# Nanobody substitutions against a YCII-related protein

The target is a YCII-related domain-containing protein from Pseudomonadota.

Target sequence: MFIVNLKYTLGLDLSSVEKFITEHRKFLDTCYDKGYFILSGPIHPRIGGIILANIEKLSQLKDILREDPFYINNIAEYEITNFTPTKWHKNLNIFFQKHE

Starting nanobody, numbered sequentially: QVQLQESGGGLVQAGDSLRLSCAASGRTSMIQIMGWFRQAPGKEREFVAGIAKDGITTHYADFVKGRFTISRDNVKNTVYLQMNSLKPEDTAVYYCAADRFNHPIWTVSSLDYWGQGTQVTVSS

Structure prediction before any mutation:
Amino acid sequence: MFIVNLKYTLGLDLSSVEKFITEHRKFLDTCYDKGYFILSGPIHPRIGGIILANIEKLSQLKDILREDPFYINNIAEYEITNFTPTKWHKNLNIFFQKHE
Amino acid sequence: QVQLQESGGGLVQAGDSLRLSCAASGRTSMIQIMGWFRQAPGKEREFVAGIAKDGITTHYADFVKGRFTISRDNVKNTVYLQMNSLKPEDTAVYYCAADRFNHPIWTVSSLDYWGQGTQVTVSS
Repeated sequence: MFIVNLKYTLGLDLSSVEKFITEHRKFLDTCYDKGYFILSGPIHPRIGGIILANIEKLSQLKDILREDPFYINNIAEYEITNFTPTKWHKNLNIFFQKHE
Repeated sequence: QVQLQESGGGLVQAGDSLRLSCAASGRTSMIQIMGWFRQAPGKEREFVAGIAKDGITTHYADFVKGRFTISRDNVKNTVYLQMNSLKPEDTAVYYCAADRFNHPIWTVSSLDYWGQGTQVTVSS
């Protein structure tokens, strides 16, 4: 699984972010509908966002993120962390529990 | 579109030092990570060292054992590999690689941009 730390490119004004925020949110909605993402939200203070991706291969995650309007328009830079979840709340079993 | 050009390879003696350079050109503002791989004759290309855009977060293959140092000049869009205490086993073509995503997965398939390589030969 992956955590994506999305940070706004240094030196951009807020108007550039606001120009694409609606399209970015539509991209996120599509990814949730397809089961790619588990959760996401803004970082406090608002310098970007975090996405928890239910994706096993880095190549697939890169293909998904290339469709983000923030990626296409150079609004954000992406840091990707690979991890294996070992503990989670039981209400999240459908995301993390392999074949039990 | 990003182009990578390596330089600084050559023939040296065991125990010598060598500094490789890799200059990036094109849409260089989009590059997040840069690094070095190497390929000895008859072997698979293997990771050597990597560095993030911050110029601080670095990764090294185990065989480096503190002999090599990676650094990055974001003004020149250039990454450097300082190679000290060279051994005959370090003989390889050294490749510069880069990616637009900042990630810790240093494999041939995980990096999108590649240079043509520079030969390093270390004689006994």

All structures and binding effects here are computed predictions, still awaiting experimental confirmation.

## 1. Phe101Leu + Asp112Trp

Q: In the binder's CDR3, Phe101 nestles against target Lys62, Leu65, Arg66, Tyr71, Tyr78 and Ile80, while Asp112 forms salt bridges with Lys62 and Arg66. If the incumbent (the best design so far) acquires both substitutions, which way does binding move?

A: Most likely far downward. No reliable pose emerges, perhaps because both aromatic packing and charge pairing are removed.

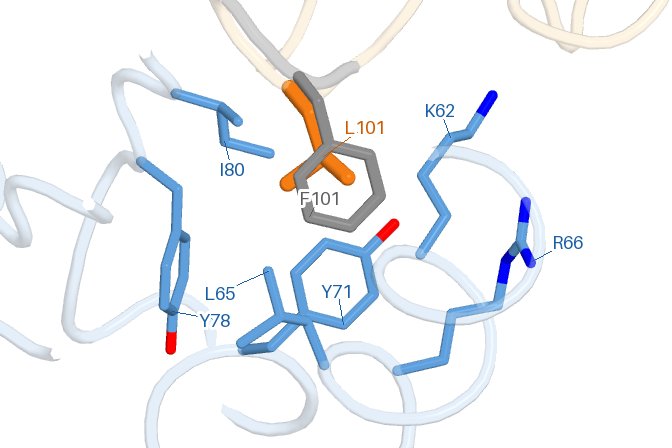
Phe101Leu beside target Lys62, Leu65, Arg66, Tyr71, Tyr78 and Ile80, with the old side chain gray, the new orange and target residues blue. Here and below, any dashes link polar atoms that lie close in one sampled model; some don't hold up in repeat predictions, and the text doesn't count them.

## 2. Asn102Ser + Asp112Ala

Q: Binder Asn102 makes backbone hydrogen bonds with target strand residues Tyr78 and Ile80 and touches Glu79; Asp112 bridges Lys62 and Arg66. After these substitutions, how well does it bind?

A: Probably less well. Serine preserves those contacts, but alanine only grazes the basic pair, suggesting the lost charge is responsible.

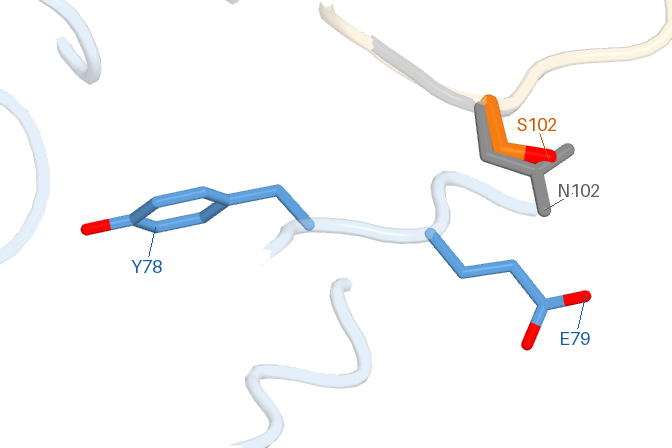
Asn102Ser beside target Tyr78 and Glu79.

## 3. Asp99Ser + Ile105Val

Q: In CDR3, Asp99 pairs with target Lys62, and Ile105 rests on Leu58 and Asn82. How does this variant compare with the incumbent?

A: It probably underperforms badly. Its placement is uncertain; losing a charge and shortening a hydrophobic side chain could both contribute.

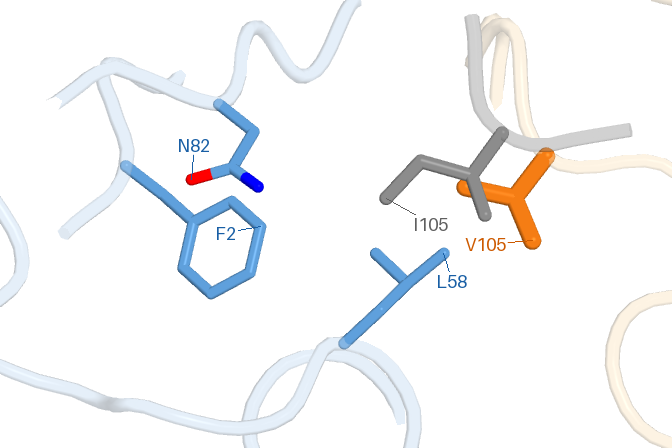
Ile105Val beside target Phe2, Leu58 and Asn82.

## 4. Arg27Ser + Phe101Tyr

Q: CDR1's Arg27 brushes target Asn74, and Phe101 sits between the target's helical and strand residues. If built, would this variant beat the incumbent?

A: Probably not, by a wide margin. No dependable pose results. Tyrosine's hydroxyl may suit that largely hydrophobic site poorly.

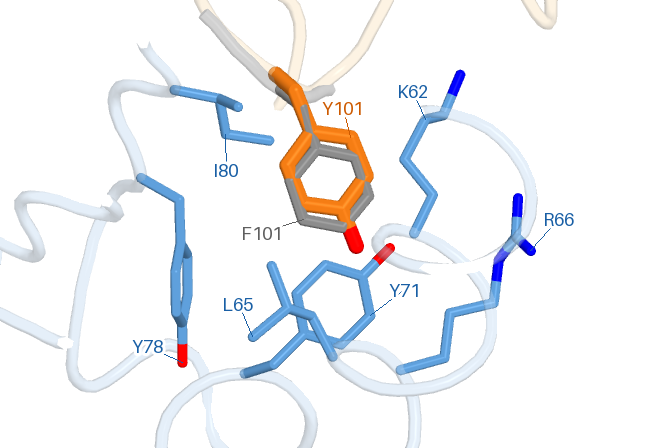
Phe101Tyr beside target Lys62, Leu65, Arg66, Tyr71, Tyr78 and Ile80.

## 5. Arg100Lys + Phe101Leu

Q: Binder Arg100 lies against target Tyr71 and hydrogen-bonds to it and Asn74; Phe101 packs next door. How would affinity compare with both replaced?

A: Predicted affinity is much lower. Lysine touches Tyr71 without those hydrogen bonds, and leucine misses Arg66, possibly filling the site less fully.

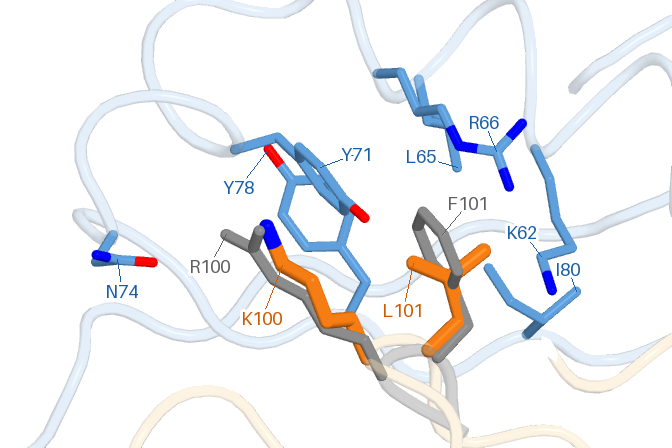
Arg100Lys + Phe101Leu beside target Lys62, Leu65, Arg66, Tyr71, Asn74, Tyr78 and Ile80.

## 6. Asp99Ser + Asp112Ser

Q: Both binder aspartates pair with target Lys62, and Asp112 also with Arg66. With serines instead, which way does binding move?

A: Most likely steeply downward. The complex cannot be modelled reliably, plausibly because neutral serines cannot balance the basic patch.

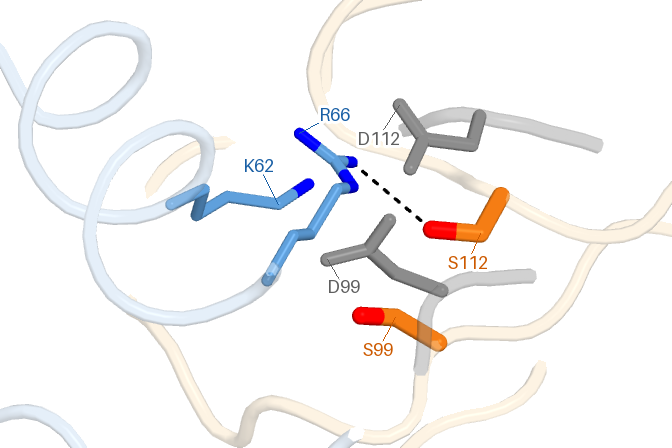
Asp99Ser + Asp112Ser beside target Lys62 and Arg66.

## 7. Phe101Tyr + Asn102Arg

Q: Binder Phe101 packs around target Leu65, and Asn102 runs alongside the strand at Glu79. After these substitutions, how well does it bind?

A: Probably far less well. Arginine could in principle pair with Glu79, but without a trustworthy pose, contacts cannot explain the result.

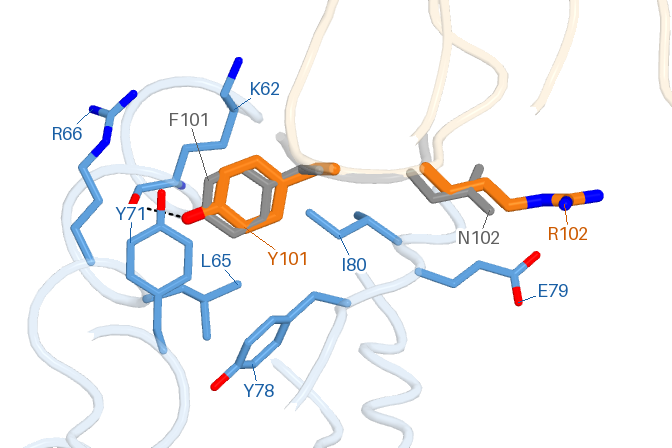
Phe101Tyr + Asn102Arg beside target Lys62, Leu65, Arg66, Tyr71, Tyr78, Glu79 and Ile80.

## 8. Phe101Asp + Ser110Asp

Q: In CDR3, Phe101's neighbors include target Lys62 and Arg66, and Ser110's backbone hydrogen-bonds to Lys62. How do two added acids compare with the incumbent?

A: They probably underperform severely, and no convincing pose appears. Despite nearby positive charges, position 101 seems to need nonpolar bulk.

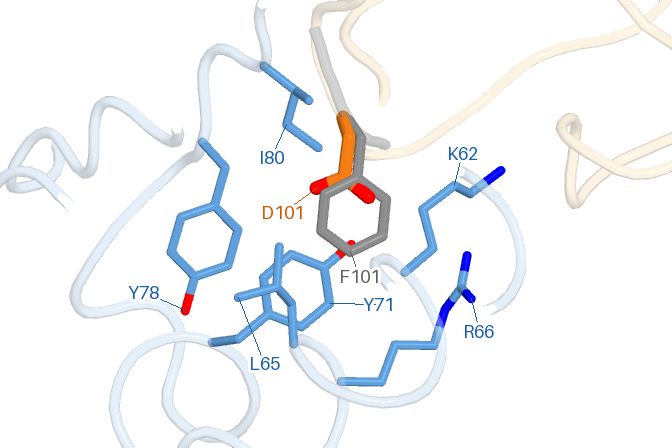
Phe101Asp beside target Lys62, Leu65, Arg66, Tyr71, Tyr78 and Ile80.

## 9. Met30Arg + Ser110Ala

Q: CDR1's Met30 skims target loop residue Asn74, and Ser110's backbone bonds to Lys62. Would this variant beat the incumbent?

A: Most likely, yes, and it becomes the incumbent. Arg30 lies against Tyr71 and Asn74, taking over Arg100's hydrogen bonds to Asn74 and the Tyr71 backbone. Ala110 keeps the Lys62 bond. Arginine's long, polar reach may explain the gain, though neither substitution is tested alone.

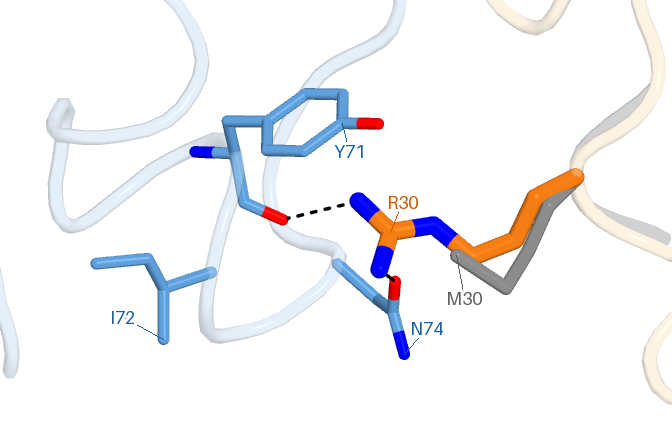
Met30Arg beside target Tyr71, Ile72 and Asn74.

## 10. Arg30Lys + Asp112Thr

Q: Binder Arg30 engages target Tyr71 and Asn74, while Asp112 bridges Lys62 and Arg66. How would affinity compare with both replaced?

A: It is predicted to be much lower. Lysine keeps Asn74, which Arg100 also bonds to again, but loses Tyr71. Threonine offers just a hydrogen bond to Lys62, likely a poor replacement for salt bridges.

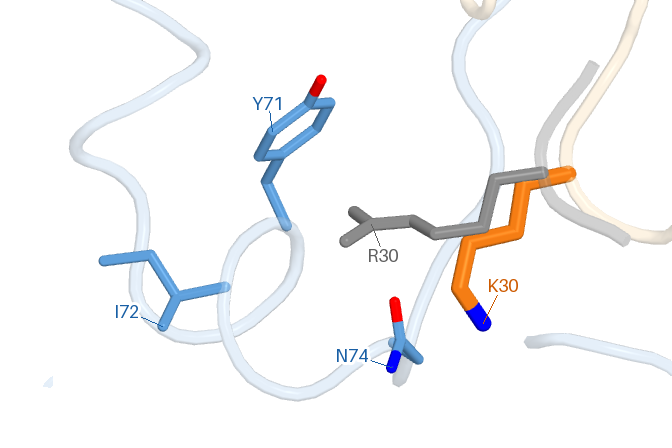
Arg30Lys beside target Tyr71, Ile72 and Asn74.

## 11. Arg100Phe + Pro104Ala

Q: In CDR3, Arg100 now only grazes target Tyr71, and Pro104 brushes Ile80. With these substitutions, which way does binding move?

A: Upward, most likely, making this the incumbent. Phe100 also just grazes Tyr71, and Ala104 makes no lasting contact. Binder Gln32 gains a hydrogen bond to target Glu77, while Arg30 loses its packing against Asn74. These shifts do not clearly explain the gain.

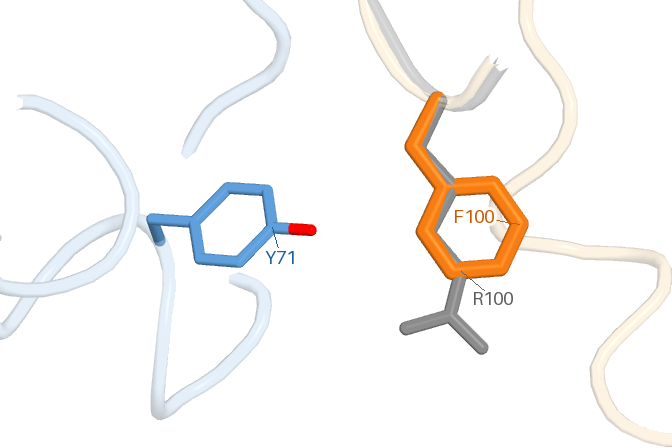
Arg100Phe beside target Tyr71.

## 12. Asp99Asn + Ile105Leu

Q: Binder Asp99 pairs with target Lys62, and Ile105 now rests on Leu58 alone. After these substitutions, how well does it bind?

A: Probably less well. Leucine touches Leu58 and Asn82, but asparagine reduces the salt bridge to a hydrogen bond, suggesting that charge matters here.

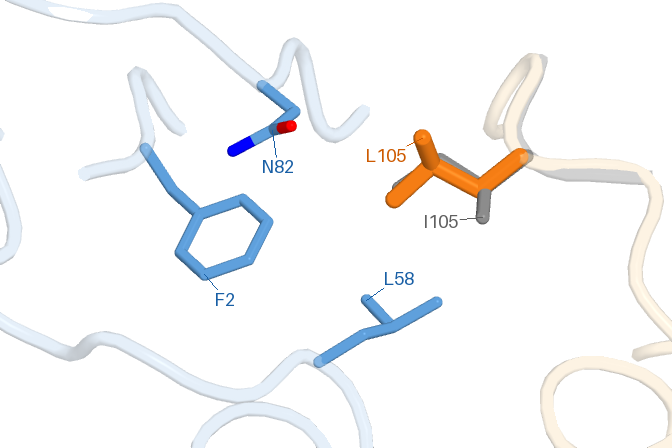
Ile105Leu beside target Phe2, Leu58 and Asn82.

## 13. Asp99Gly + Asp112Leu

Q: These binder aspartates together pair with target Lys62 and Arg66. How do glycine and leucine compare with the incumbent?

A: They probably underperform by a long way. No credible pose emerges, consistent with the basic patch needing acidic partners.

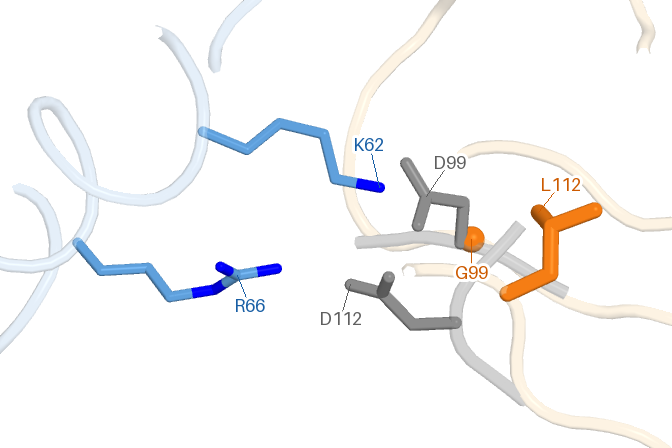
Asp99Gly + Asp112Leu, laid onto the earlier design's pose, beside target Lys62 and Arg66.

## 14. Arg30Tyr + Gln32Arg

Q: In CDR1, Arg30 hydrogen-bonds to target Tyr71 and Asn74, and Gln32 to Glu77. Would this variant beat the incumbent?

A: Probably not; it falls far short. Arg32 gains a salt bridge to Glu77 and a hydrogen bond to Asn74, but Tyr30 merely skims Tyr71, Ile72 and Asn74. Losing Arg30's contacts may outweigh the additions.

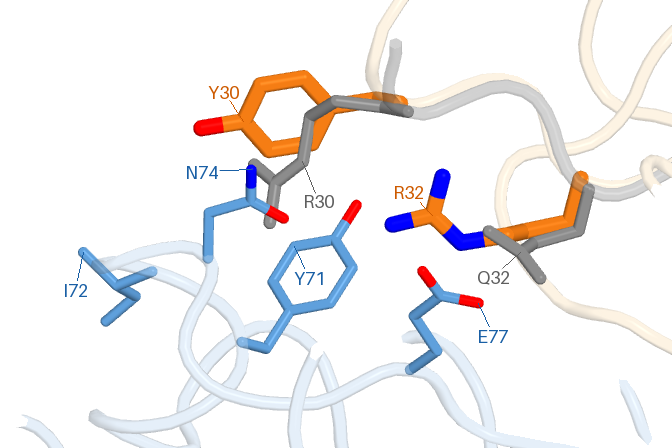
Arg30Tyr + Gln32Arg beside target Tyr71, Ile72, Asn74 and Glu77.

## 15. Phe101Tyr + His103Ser

Q: Binder Phe101 occupies the site around target Leu65, and His103 leans on Leu58 and Ile80. How would affinity compare with both replaced?

A: Expected affinity is much lower. Ser103 retains both neighbors. Tyr101 hydrogen-bonds to the Lys62 backbone but loses Arg66, and binder Gln32's bond to Glu77 disappears. The hydroxyl may displace the ring.

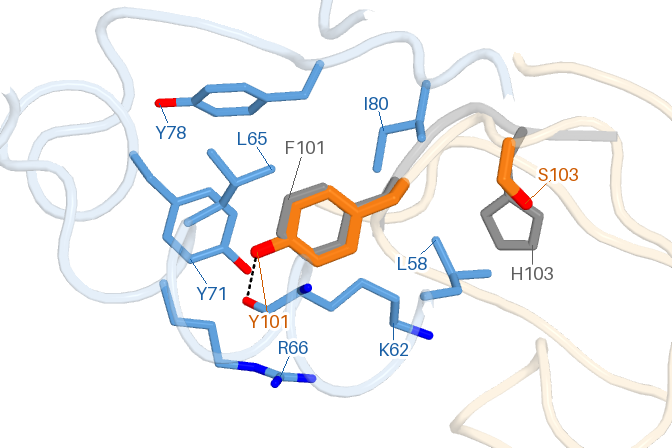
Phe101Tyr + His103Ser beside target Leu58, Lys62, Leu65, Arg66, Tyr71, Tyr78 and Ile80.

## 16. Arg30Ala + Asp112Glu

Q: Binder Arg30 holds target Tyr71 and Asn74, and Asp112 bridges Lys62 and Arg66. With these substitutions, which way does binding move?

A: Downward, most likely. Alanine makes no stable contact, and glutamate pairs only with Arg66, perhaps being too long to engage both partners.

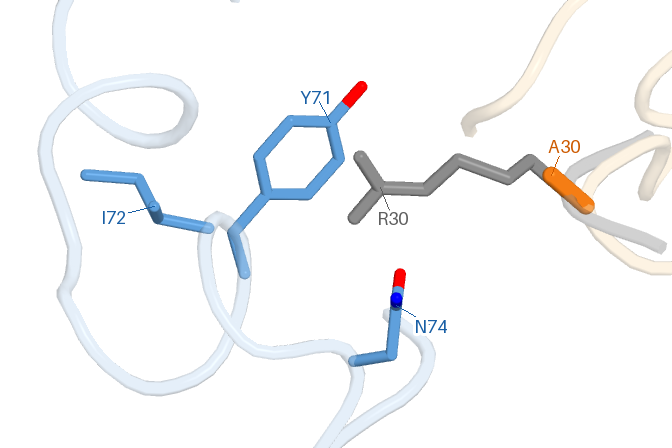
Arg30Ala beside target Tyr71, Ile72 and Asn74.

## What the predictions favor

Variant 11 is best overall, carrying Met30Arg + Arg100Phe + Pro104Ala + Ser110Ala. It has a confidently modelled interface and is predicted to bind far better than the start.

Final sequence: QVQLQESGGGLVQAGDSLRLSCAASGRTSRIQIMGWFRQAPGKEREFVAGIAKDGITTHYADFVKGRFTISRDNVKNTVYLQMNSLKPEDTAVYYCAADFFNHAIWTVSALDYWGQGTQVTVSS

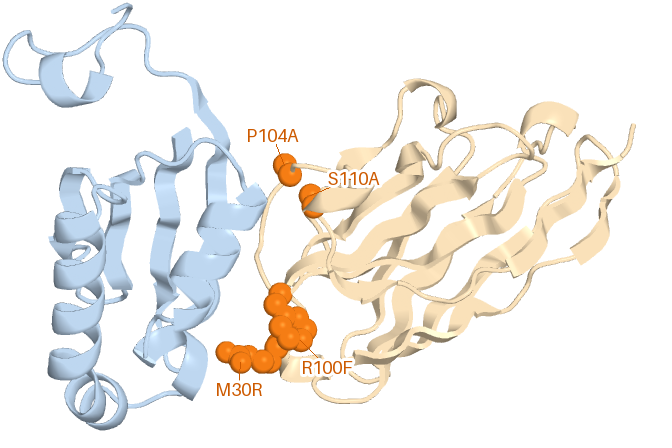
The final complex, target pale blue and binder pale orange, with side chains differing from the start as orange spheres.

Substitutions always come in pairs, so individual preferences are inferred. The predictions favor phenylalanine at binder position 101, packed between the target's helical residues and strand, and aspartates at 99 and 112 facing target Lys62 and Arg66. They also favor arginine at 30, reaching target Tyr71 and Asn74.

In support, binder Gln32 and Lys53 give target Glu77 polar and positive partners, while His103 and Ile105 cover target Leu58. Binder positions 102 and 110 hydrogen-bond through their backbones, and those bonds survive smaller side chains.

The predictions argue against neutralizing either aspartate, putting leucine, tyrosine or aspartate at 101, or replacing Arg30 with lysine, tyrosine or alanine.